# Substitutions in an antibody Fv against a Fusarium DJ-1/PfpI protein

The starting design was an antibody Fv modelled against a DJ-1/PfpI domain-containing protein from the Fusarium oxysporum species complex.

Target sequence, possibly one domain of the protein: MAFIHVGILVYDYQAIDVVGPVDLLHSANAGFLEVSKVFGPIDNDAISHAPNFIFHHVGITKDPIHLFTSAITLTPTTTVDECPELDIILLGGPNPVGFVLHPKYLDIIRRHINAGKLLFTTCTGSAVLASTGLLDGKNATINHAEYKWAKETYPAVN

Starting design: VH: EVQLVESGGGLVKPGGSLRLSCAASGFSFSSYGMNWVRQAPGKGLEWVSYINKRGNLIYYADTVKGRFTISRDNAKNSLYLQMNSLRAEDTAVYYCARGQRQLAVWGQGTTVTVSS VL: DIVMTQSPDSLAVSLGERATINCKSSQSLSLFNKDDNRLTWFQQKPGQPPKLLIYWASDRASGVPDRFSGSGSGTDFTLTISSLQAEDVAVYYCQNDDEENYTFGQGTKLEIK

Predicted complex (target, then binder):
């Protein structure tokens, strides 16, 4: 069964923007469903159709990063230079004022978009990505609260 | 131990065909993009082709487009290069290399000689 | 295609002395007009495959000794070996890492004087 590689680019994002979605995806994994049987019966058909997500917390280095919120420090599990080819990239929402993505993150995102792969953003992550110009002329999905603002601010993004 | 082992090189006449293989071990082959890079005798390195982990994104150097076909079989941990319409200038050592950006892992190479 | 030109074609340096190899690209290798240059250096010893030395113009690959350093930006790049060792005898290649096509410089042969 093929694994789905999910990469989270680690920078000073709001903790809930990443921890929430990642933990939800992890809870759907086949291995987690097997462990959860200790709390009650789980349908074996659900386990057989469950995904196999592998999560990579991708840093520039493996040095710990202080997140934007909640006094959380996260240690990356891999780096941009060492990680396998990702299927999904997740971008959390940083403080949008003055935040600029590291060039190595921009490069891996650019290659990911050019390969037609899934990129998810939460909160202000979509606005940061749009400001880079990497989405110009491409279709992108953002949350409803930001949609009109994004269209007016970055008209080259479809 | 991470290893890439090329095979299938040999002597072939101009206009002929040859298929190179690269066997991968010690890592999850299906998780990485792969490359072919060649080096003519006494010459520098020339990138030949790239294939991503699924095989749905492929690039070729202009010098080989239309004549060479890169492919992979993830079930067999193998990378292939089908070389058709071979020319004398295709004579080289052919390396497989792992990476979608940095070429950090290389095989030892296999030699292709195109000569009458 | 981006043309990569190295200088000199060959270089002889005494043990313990500094060796300097230059690489020039026909177009800027900066992605976003910042310190983000897609320039890679390889070392190739006789009879061996190439070995990654430096990437992003200045980042050393794992296991590469501190005597190797990369510098430069835009179109002009330099590989420096601060104190030449006997095992550093090799051909050195610069490479651009453009998204759809990689091109190598012609190589610089480094020998002991």
């Amino acid at each position: 069964m093929a694994f789905i590689h999910v990469g989270i680019l680690v920078y000073d994002y709001q903790a809930i923007d990443v921890v929430g979605p990642v933990d939800l995806l992890h809870s759907a994994n086949a291995g987690f469903l097997e462990v959860s049987k200790v709390f009650g019966p789980i349908d074996n058909d659900a386990i057989s159709h469950a995904p196999n997500f592998i999560f990579h917390h991708v840093g520039i280095t493996k040095d710990p990063i202080h997140l934007f919120t909640s006094a959380i420090t996260l240690t990356p599990t891999t780096t941009v230079d060492e990680c396998p080819e990702l299927d999904i990239i997740l971008l959390g929402g940083p403080n949008p004022v003055g935040f600029v993505l590291h060039p190595k993150y921009l490069d891996i995102i650019r290659r990911h978009i050019n390969a037609g792969k899934l990129l998810f953003t939460t909160c202000t992550g979509s606005a940061v990505l749009a400001s880079t110009g990497l989405l110009d002329g491409k279709n992108a999905t953002i949350n409803h609260a930001e949609y009109k603002w994004a269209k007016e601010t970055y008209p080259a993004v479809n | 131990e991470v290893q890439l082992v090329e095979s299938g090189g040999g002597l072939v006449k101009p206009g002929g065909s040859l298929r190179l293989s690269c066997a991968a071990s010690g890592f999850s082959f299906s998780s990485y993009g792969m490359n072919w890079v060649r080096q003519a005798p006494g010459k520098g390195l020339e990138w030949v082709s790239y294939i991503n982990k699924r095989g749905n994104l492929i690039y070729y150097a202009d010098t080989v487009k239309g004549r060479f076909t890169i492919s992979r079989d993830n079930a067999k941990n193998s990378l292939y290069l089908q070389m058709n319409s071979l020319r004398a200038e295709d004579t080289a050592v052919y390396y497989c290399a792992r990476g979608q950006r940095q070429l950090a892992v290389w095989g030892q190479g296999t030699t292709v000689t195109v000569s009458s | 295609d981006i043309v990569m030109t190295q200088s000199p074609d060959s270089l002889a340096v005494s043990l313990g002395e500094r060796a300097t190899i230059n690489c020039k690209s026909s177009q800027s290798l900066s992605l976003f007009n910042k310190d983000d240059n897609r320039l890679t250096w390889f070392q190739q010893k006789p009879g061996q495959p190439p070995k990654l030395l430096i990437y992003w113009a200045s980042d050393r690959a794992s296991g590469v000794p501190d005597r190797f350093s990369g510098s430069g930006s835009g179109t002009d790049f330099t590989l420096t070996i601060s104190s030449l060792q006997a095992e550093d005898v090799a051909v050195y290649y610069c490479q651009n890492d453009d998204e759809e096509n990689y091109t190598f410089g012609q190589g610089t042969k480094l020998e002991i004087k």

Binder residues carry H: (heavy) or L: (light), and target residues have no prefix. Numbering is sequential along each chain. All structures and changes in binding were computed, and none was measured.

The Fv sat across a target loop (Val80 to Asp87) and a helix (Pro103 to Arg111). On the acidic loop, H:Ser31 and H:Lys53 hydrogen-bonded to Glu85, H:Lys53 and H:Arg54 paired with Asp87, and L:Tyr55 met Asp81. Along the helix, L:Leu31, L:Phe32 and L:Trp56 supplied nonpolar surface, while H:Arg101 formed a salt bridge with Asp107.

## H:Y32L, L:L31V and L:D59E

This mutant was predicted to weaken binding. In the parent, H:Tyr32 lay against Pro84, L:Leu31 touched Asp107 and Arg110, and L:Asp59 paired with Lys104. The mutant could not be placed reliably on the target, so no new contacts explained the loss.

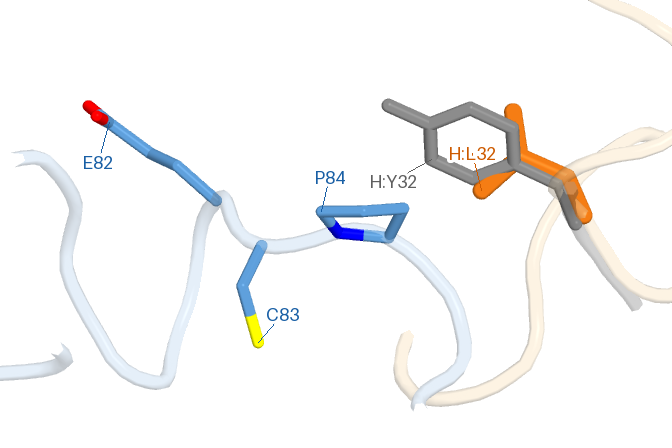
H:Y32L near Glu82, Cys83 and Pro84, with the old side chain gray, the new one orange and target residues blue. In every panel, a dashed line is a polar contact in that particular model; the text goes by what most predictions agree on, which may be fewer bonds.

## H:K53S and L:Y102A

The pair gave a predicted gain and was carried forward. H:Ser53 gave up the lysine's salt bridge with Asp87 and hydrogen-bonded to the Glu85 side chain, while H:Asn56 gained a bond to the Ala115 backbone. A small hydroxyl may have suited Glu85, but L:Y102A could have contributed indirectly, although neither residue there touched the target steadily.

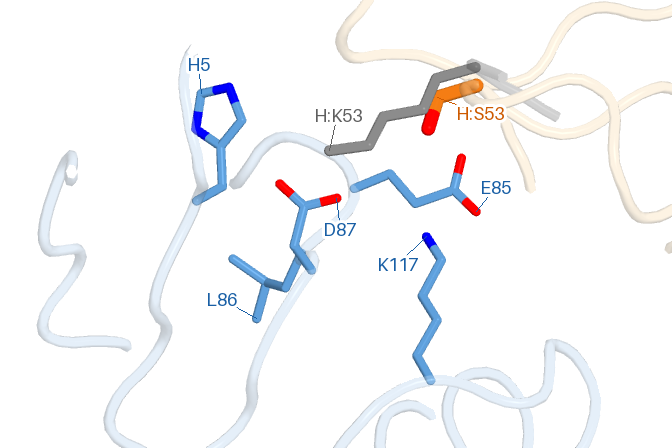
H:K53S beside Glu85, Asp87 and Lys117.

## H:Q102L and L:R38L

These two leucines were predicted to strengthen binding, and the mutant became the parent. H:Leu102 rested against Asp81, as the glutamine had. L:Arg38 had paired with Asp107 but also sat near Arg110, whereas L:Leu38 made no lasting contact. Relief of repulsion between the arginines may have outweighed the lost salt bridge, though neither substitution was tested alone.

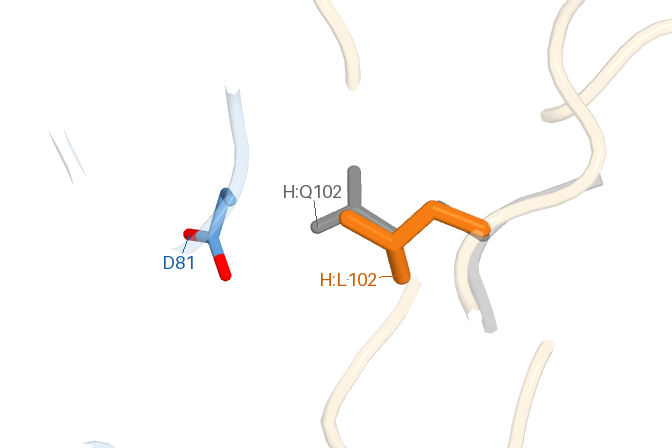
H:Q102L next to Asp81.

## H:N52P, H:L57D and L:Y55F

A predicted loss followed these substitutions. Lacking the tyrosine hydroxyl, L:Phe55 still touched Asp81 but could not hydrogen-bond to it. H:Asp57 only grazed Ala115, where leucine had packed, and the H:Asn56 bond disappeared. H:52 was peripheral before and after, although proline might have altered its loop.

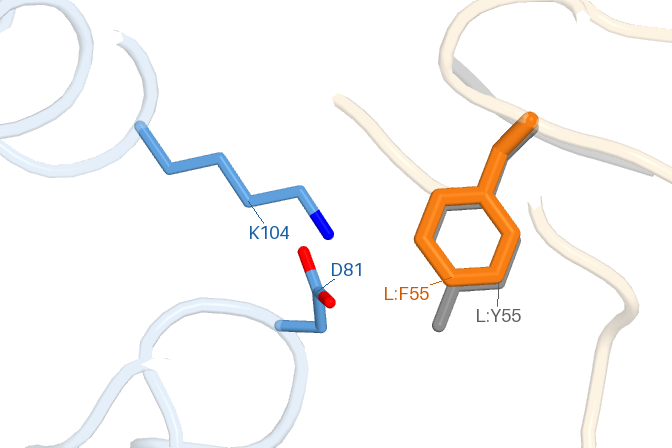
L:Y55F with Asp81 and Lys104.

## H:S53K and H:Q100G

This combination was predicted to weaken binding. H:Lys53 recovered the Asp87 salt bridge, but glycine removed the hydrogen bond and packing between H:Gln100 and Arg111, and H:Asn56 let go of Ala115. The restored charge pair apparently did not make up for what was lost.

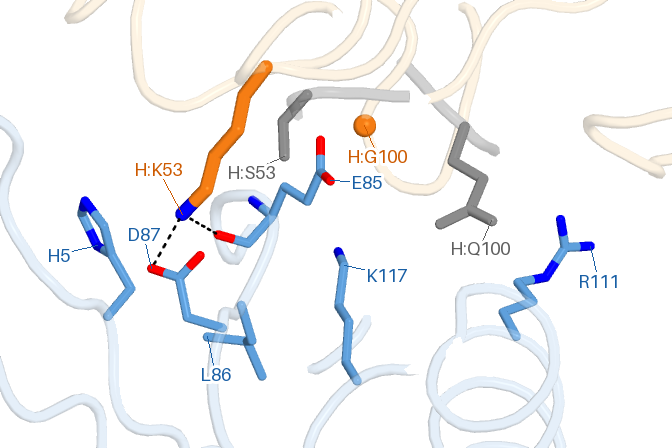
H:S53K and H:Q100G with Glu85, Asp87 and Arg111.

## H:S31H, H:Y32L and H:R54Y

The predicted loss from this trio was large. H:His31 kept the backbone bond to Glu85 and reached Asp87, but lost the serine's hydrogen bond to His5. H:Leu32 scarcely reached Pro84, and H:Tyr54 replaced the Asp87 salt bridge with a hydrogen bond while leaning on Lys117. The new contacts were probably poor substitutes for a ring against proline and a positive charge beside aspartate.

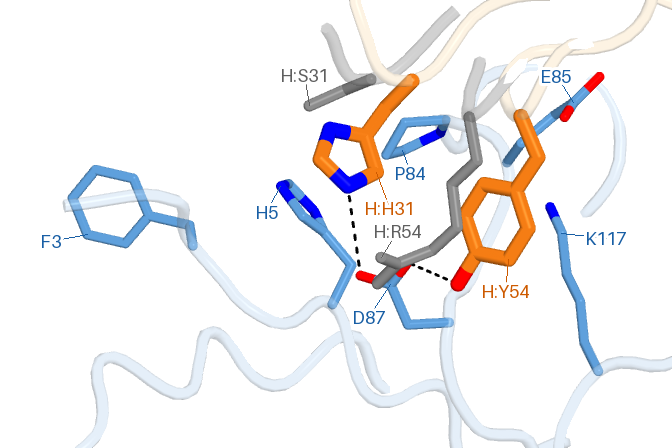
H:S31H and H:R54Y among His5, Glu85, Asp87 and Lys117.

## H:Y32L, H:R101N and L:W56D

Together these were predicted to weaken binding greatly. In the parent, H:Tyr32 covered Pro84, H:Arg101 paired with Asp107, and L:Trp56 lay across Lys104 and Asp107. No dependable model of the complex emerged, so blaming the removal of two rings and a salt bridge remains an inference.

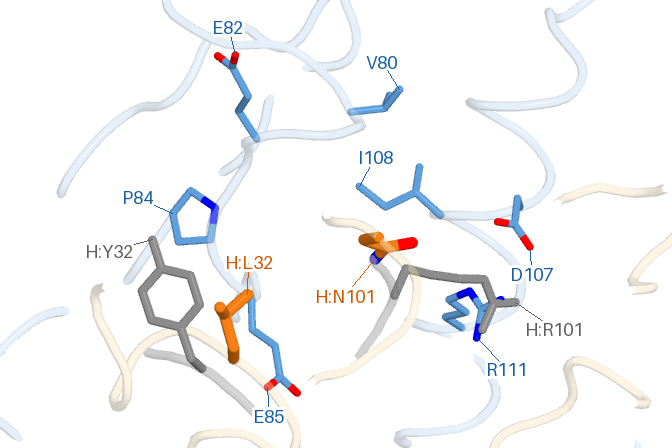
H:R101N and H:Y32L with Pro84, Asp107 and Arg111.

## H:S31A and H:S53K

This mutant brought a predicted loss. H:Ala31 retained the backbone bond to Glu85 but had no hydroxyl for His5. H:Lys53 again paired with Asp87, while H:Asn56 and H:Leu57 both lost Ala115. Either substitution could have been responsible.

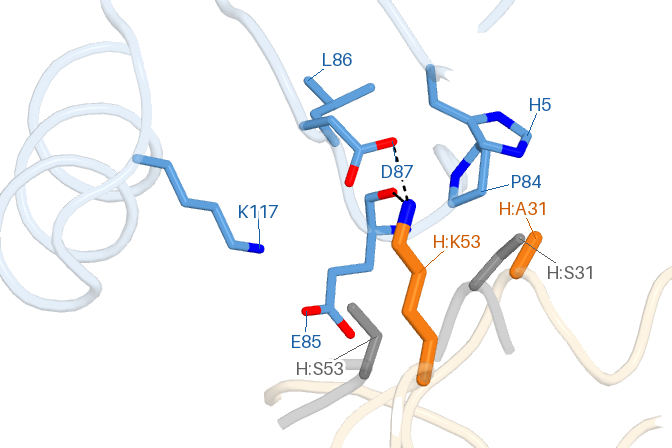
H:S53K and H:S31A near His5, Glu85 and Asp87.

## H:S53K, H:Q100G and L:Y55W

These three were predicted to strengthen binding, and all entered the parent. As before, H:Lys53 regained Asp87 and H:Gly100 gave up Arg111. The framework residue L:Trp55 lost the tyrosine's hydrogen bond to Asp81 but packed against both Asp81 and Lys104. Because the two heavy-chain substitutions alone had given a predicted loss from the same parent, tryptophan made the difference, plausibly because its larger ring spanned loop and helix.

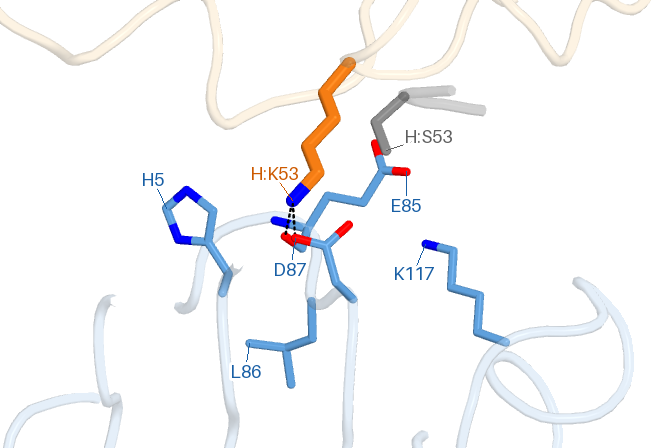
H:S53K alongside Glu85, Leu86 and Asp87.

## L:F32L, L:L38K and L:W55Q

A large predicted loss came with this set. L:Phe32 had touched Pro103, Leu106 and Leu134, whereas leucine reached only Leu106. L:Gln55 hydrogen-bonded to Asp81 without the tryptophan's packing. L:Lys38 gained a salt bridge with Asp107 but approached Arg110 and Arg111. Reduced nonpolar coverage and renewed repulsion may both have mattered.

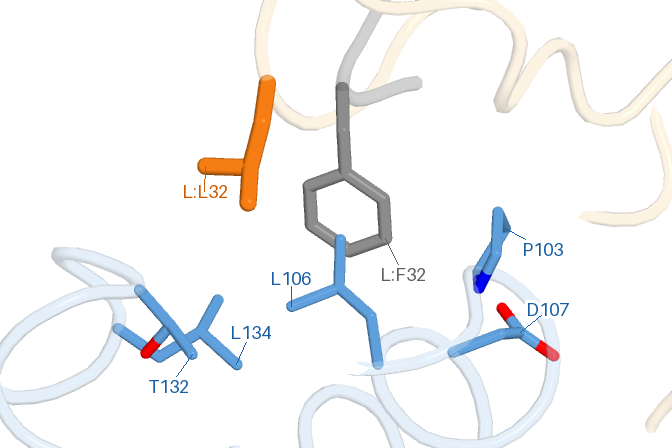
L:F32L facing Pro103, Leu106 and Leu134.

## L:N33T and L:W55Y

Binding was predicted to weaken with this pair. L:Tyr55 restored the hydrogen bond to Asp81 but no longer packed against Lys104, and neither residue at L:33 held a steady contact. This was consistent with the broader ring being worth more than the hydroxyl.

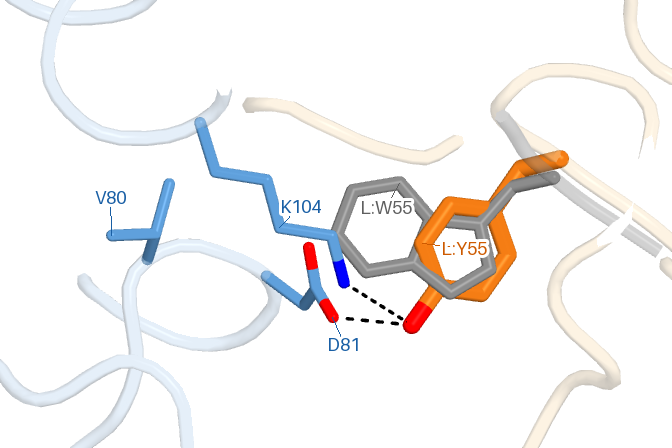
L:W55Y with Val80, Asp81 and Lys104.

## H:G33S, L:L31D and L:L38K

This mutant was predicted to weaken binding sharply. L:Asp31 traded packing against Asp107 and Arg110 for a salt bridge with Arg110, while L:Asp98 lost its own bridge to that residue. L:Lys38 again paired with Asp107 close to the positive Arg110, and H:33 merely brushed Glu85 either way. The new charge pairs may not have repaid the cost of drawing charged groups out of water.

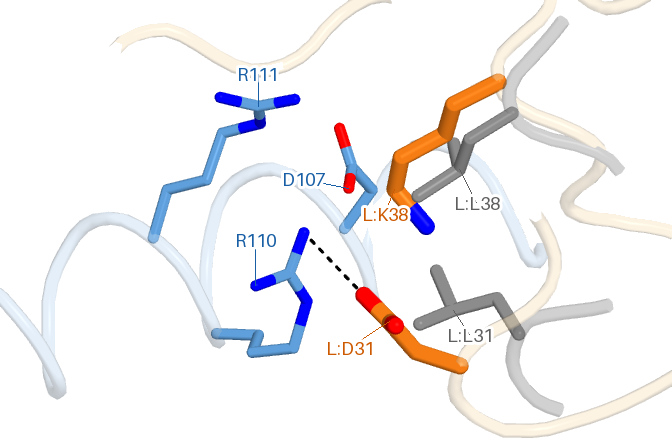
L:L38K and L:L31D beside Asp107, Arg110 and Arg111.

## H:K53E and L:D36A

The result was a large predicted loss. H:Glu53 found a salt bridge with Lys117, but put negative charge beside Glu85 and Asp87, the lysine's former partners. L:Ala36 kept the aspartate's contact with Pro103, making the charge reversal the likelier cause.

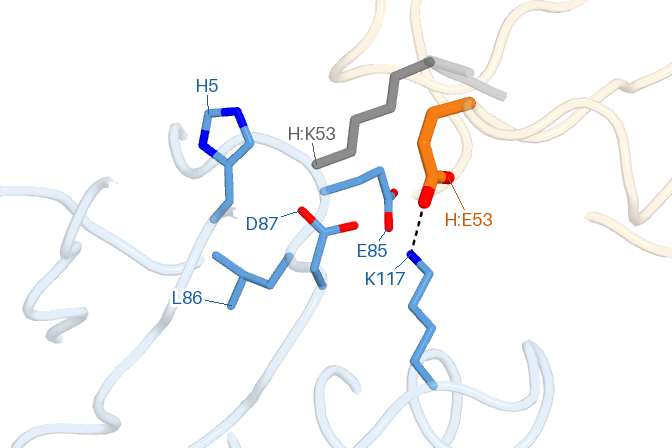
H:K53E among Glu85, Asp87 and Lys117.

## H:R101Y and L:W55K

These substitutions were predicted to weaken binding substantially. H:Tyr101 still lay against Arg111 but lost the arginine's Asp107 salt bridge and Asp81 contact. L:Lys55 paired with Asp81 and no longer covered Lys104. Each position had linked loop to helix, and the new salt bridge seemingly could not replace those links.

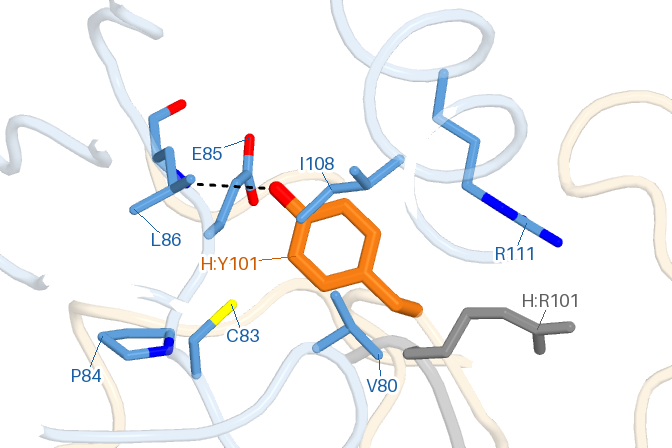
H:R101Y near Val80, Ile108 and Arg111.

## H:K53S and H:R54V

This pair produced a large predicted loss. Both salt bridges to Asp87 vanished: H:Ser53 hydrogen-bonded to Glu85 and Lys117, and H:Val54 only skimmed Lys117. Serine had earlier been part of a predicted gain with H:Arg54 present, which suggests that Asp87 needed at least one positive partner.

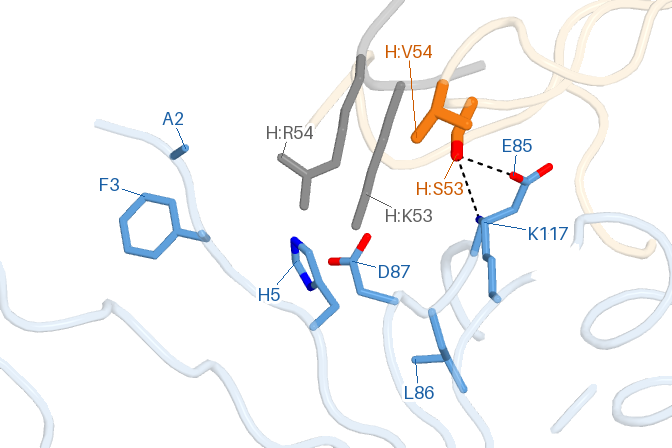
H:K53S and H:R54V with Glu85, Asp87 and Lys117.

## Final design: H:Q100G, H:Q102L, L:R38L, L:Y55W and L:Y102A

The best design was the parent formed by H:S53K, H:Q100G and L:Y55W, with H:53 back at its original lysine. It was predicted to bind far more strongly than the start, and its interface was modelled with moderate confidence.

Final sequence: VH: EVQLVESGGGLVKPGGSLRLSCAASGFSFSSYGMNWVRQAPGKGLEWVSYINKRGNLIYYADTVKGRFTISRDNAKNSLYLQMNSLRAEDTAVYYCARGGRLLAVWGQGTTVTVSS VL: DIVMTQSPDSLAVSLGERATINCKSSQSLSLFNKDDNLLTWFQQKPGQPPKLLIWWASDRASGVPDRFSGSGSGTDFTLTISSLQAEDVAVYYCQNDDEENATFGQGTKLEIK

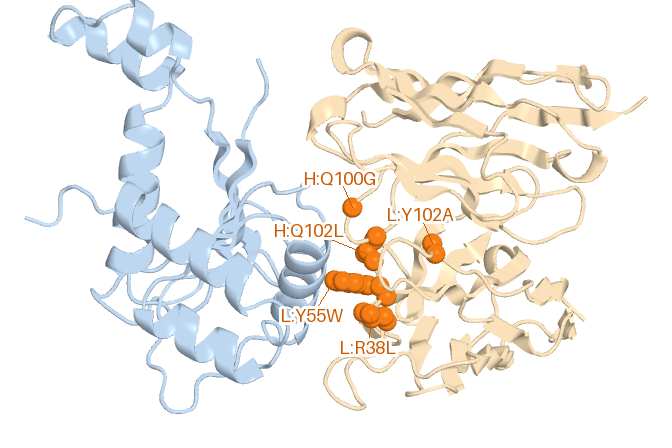
The final complex, with the target pale blue, the binder pale orange and side chains that differ from the start as orange spheres.

## What the predictions favored

At the acidic loop, the predictions favored positive charge facing Asp87, with arginine at H:54 and lysine or serine at H:53. They also favored a small hydroxyl at H:31 for His5 and an aromatic ring at H:32 over Pro84. Between loop and helix, they favored tryptophan at L:55 across Asp81 and Lys104, and arginine at H:101 for Asp107. Along the helix, they favored bulky nonpolar side chains: L:Leu31, L:Phe32 and L:Trp56. Only the L:Trp55 preference was isolated; the others were inferred from combined substitutions.

Changes to avoid, on these predictions, were an acid at H:53, leaving Asp87 without a positive partner, a positive charge at L:38 near Arg110, and trading broad packing for a smaller side chain or a single polar contact.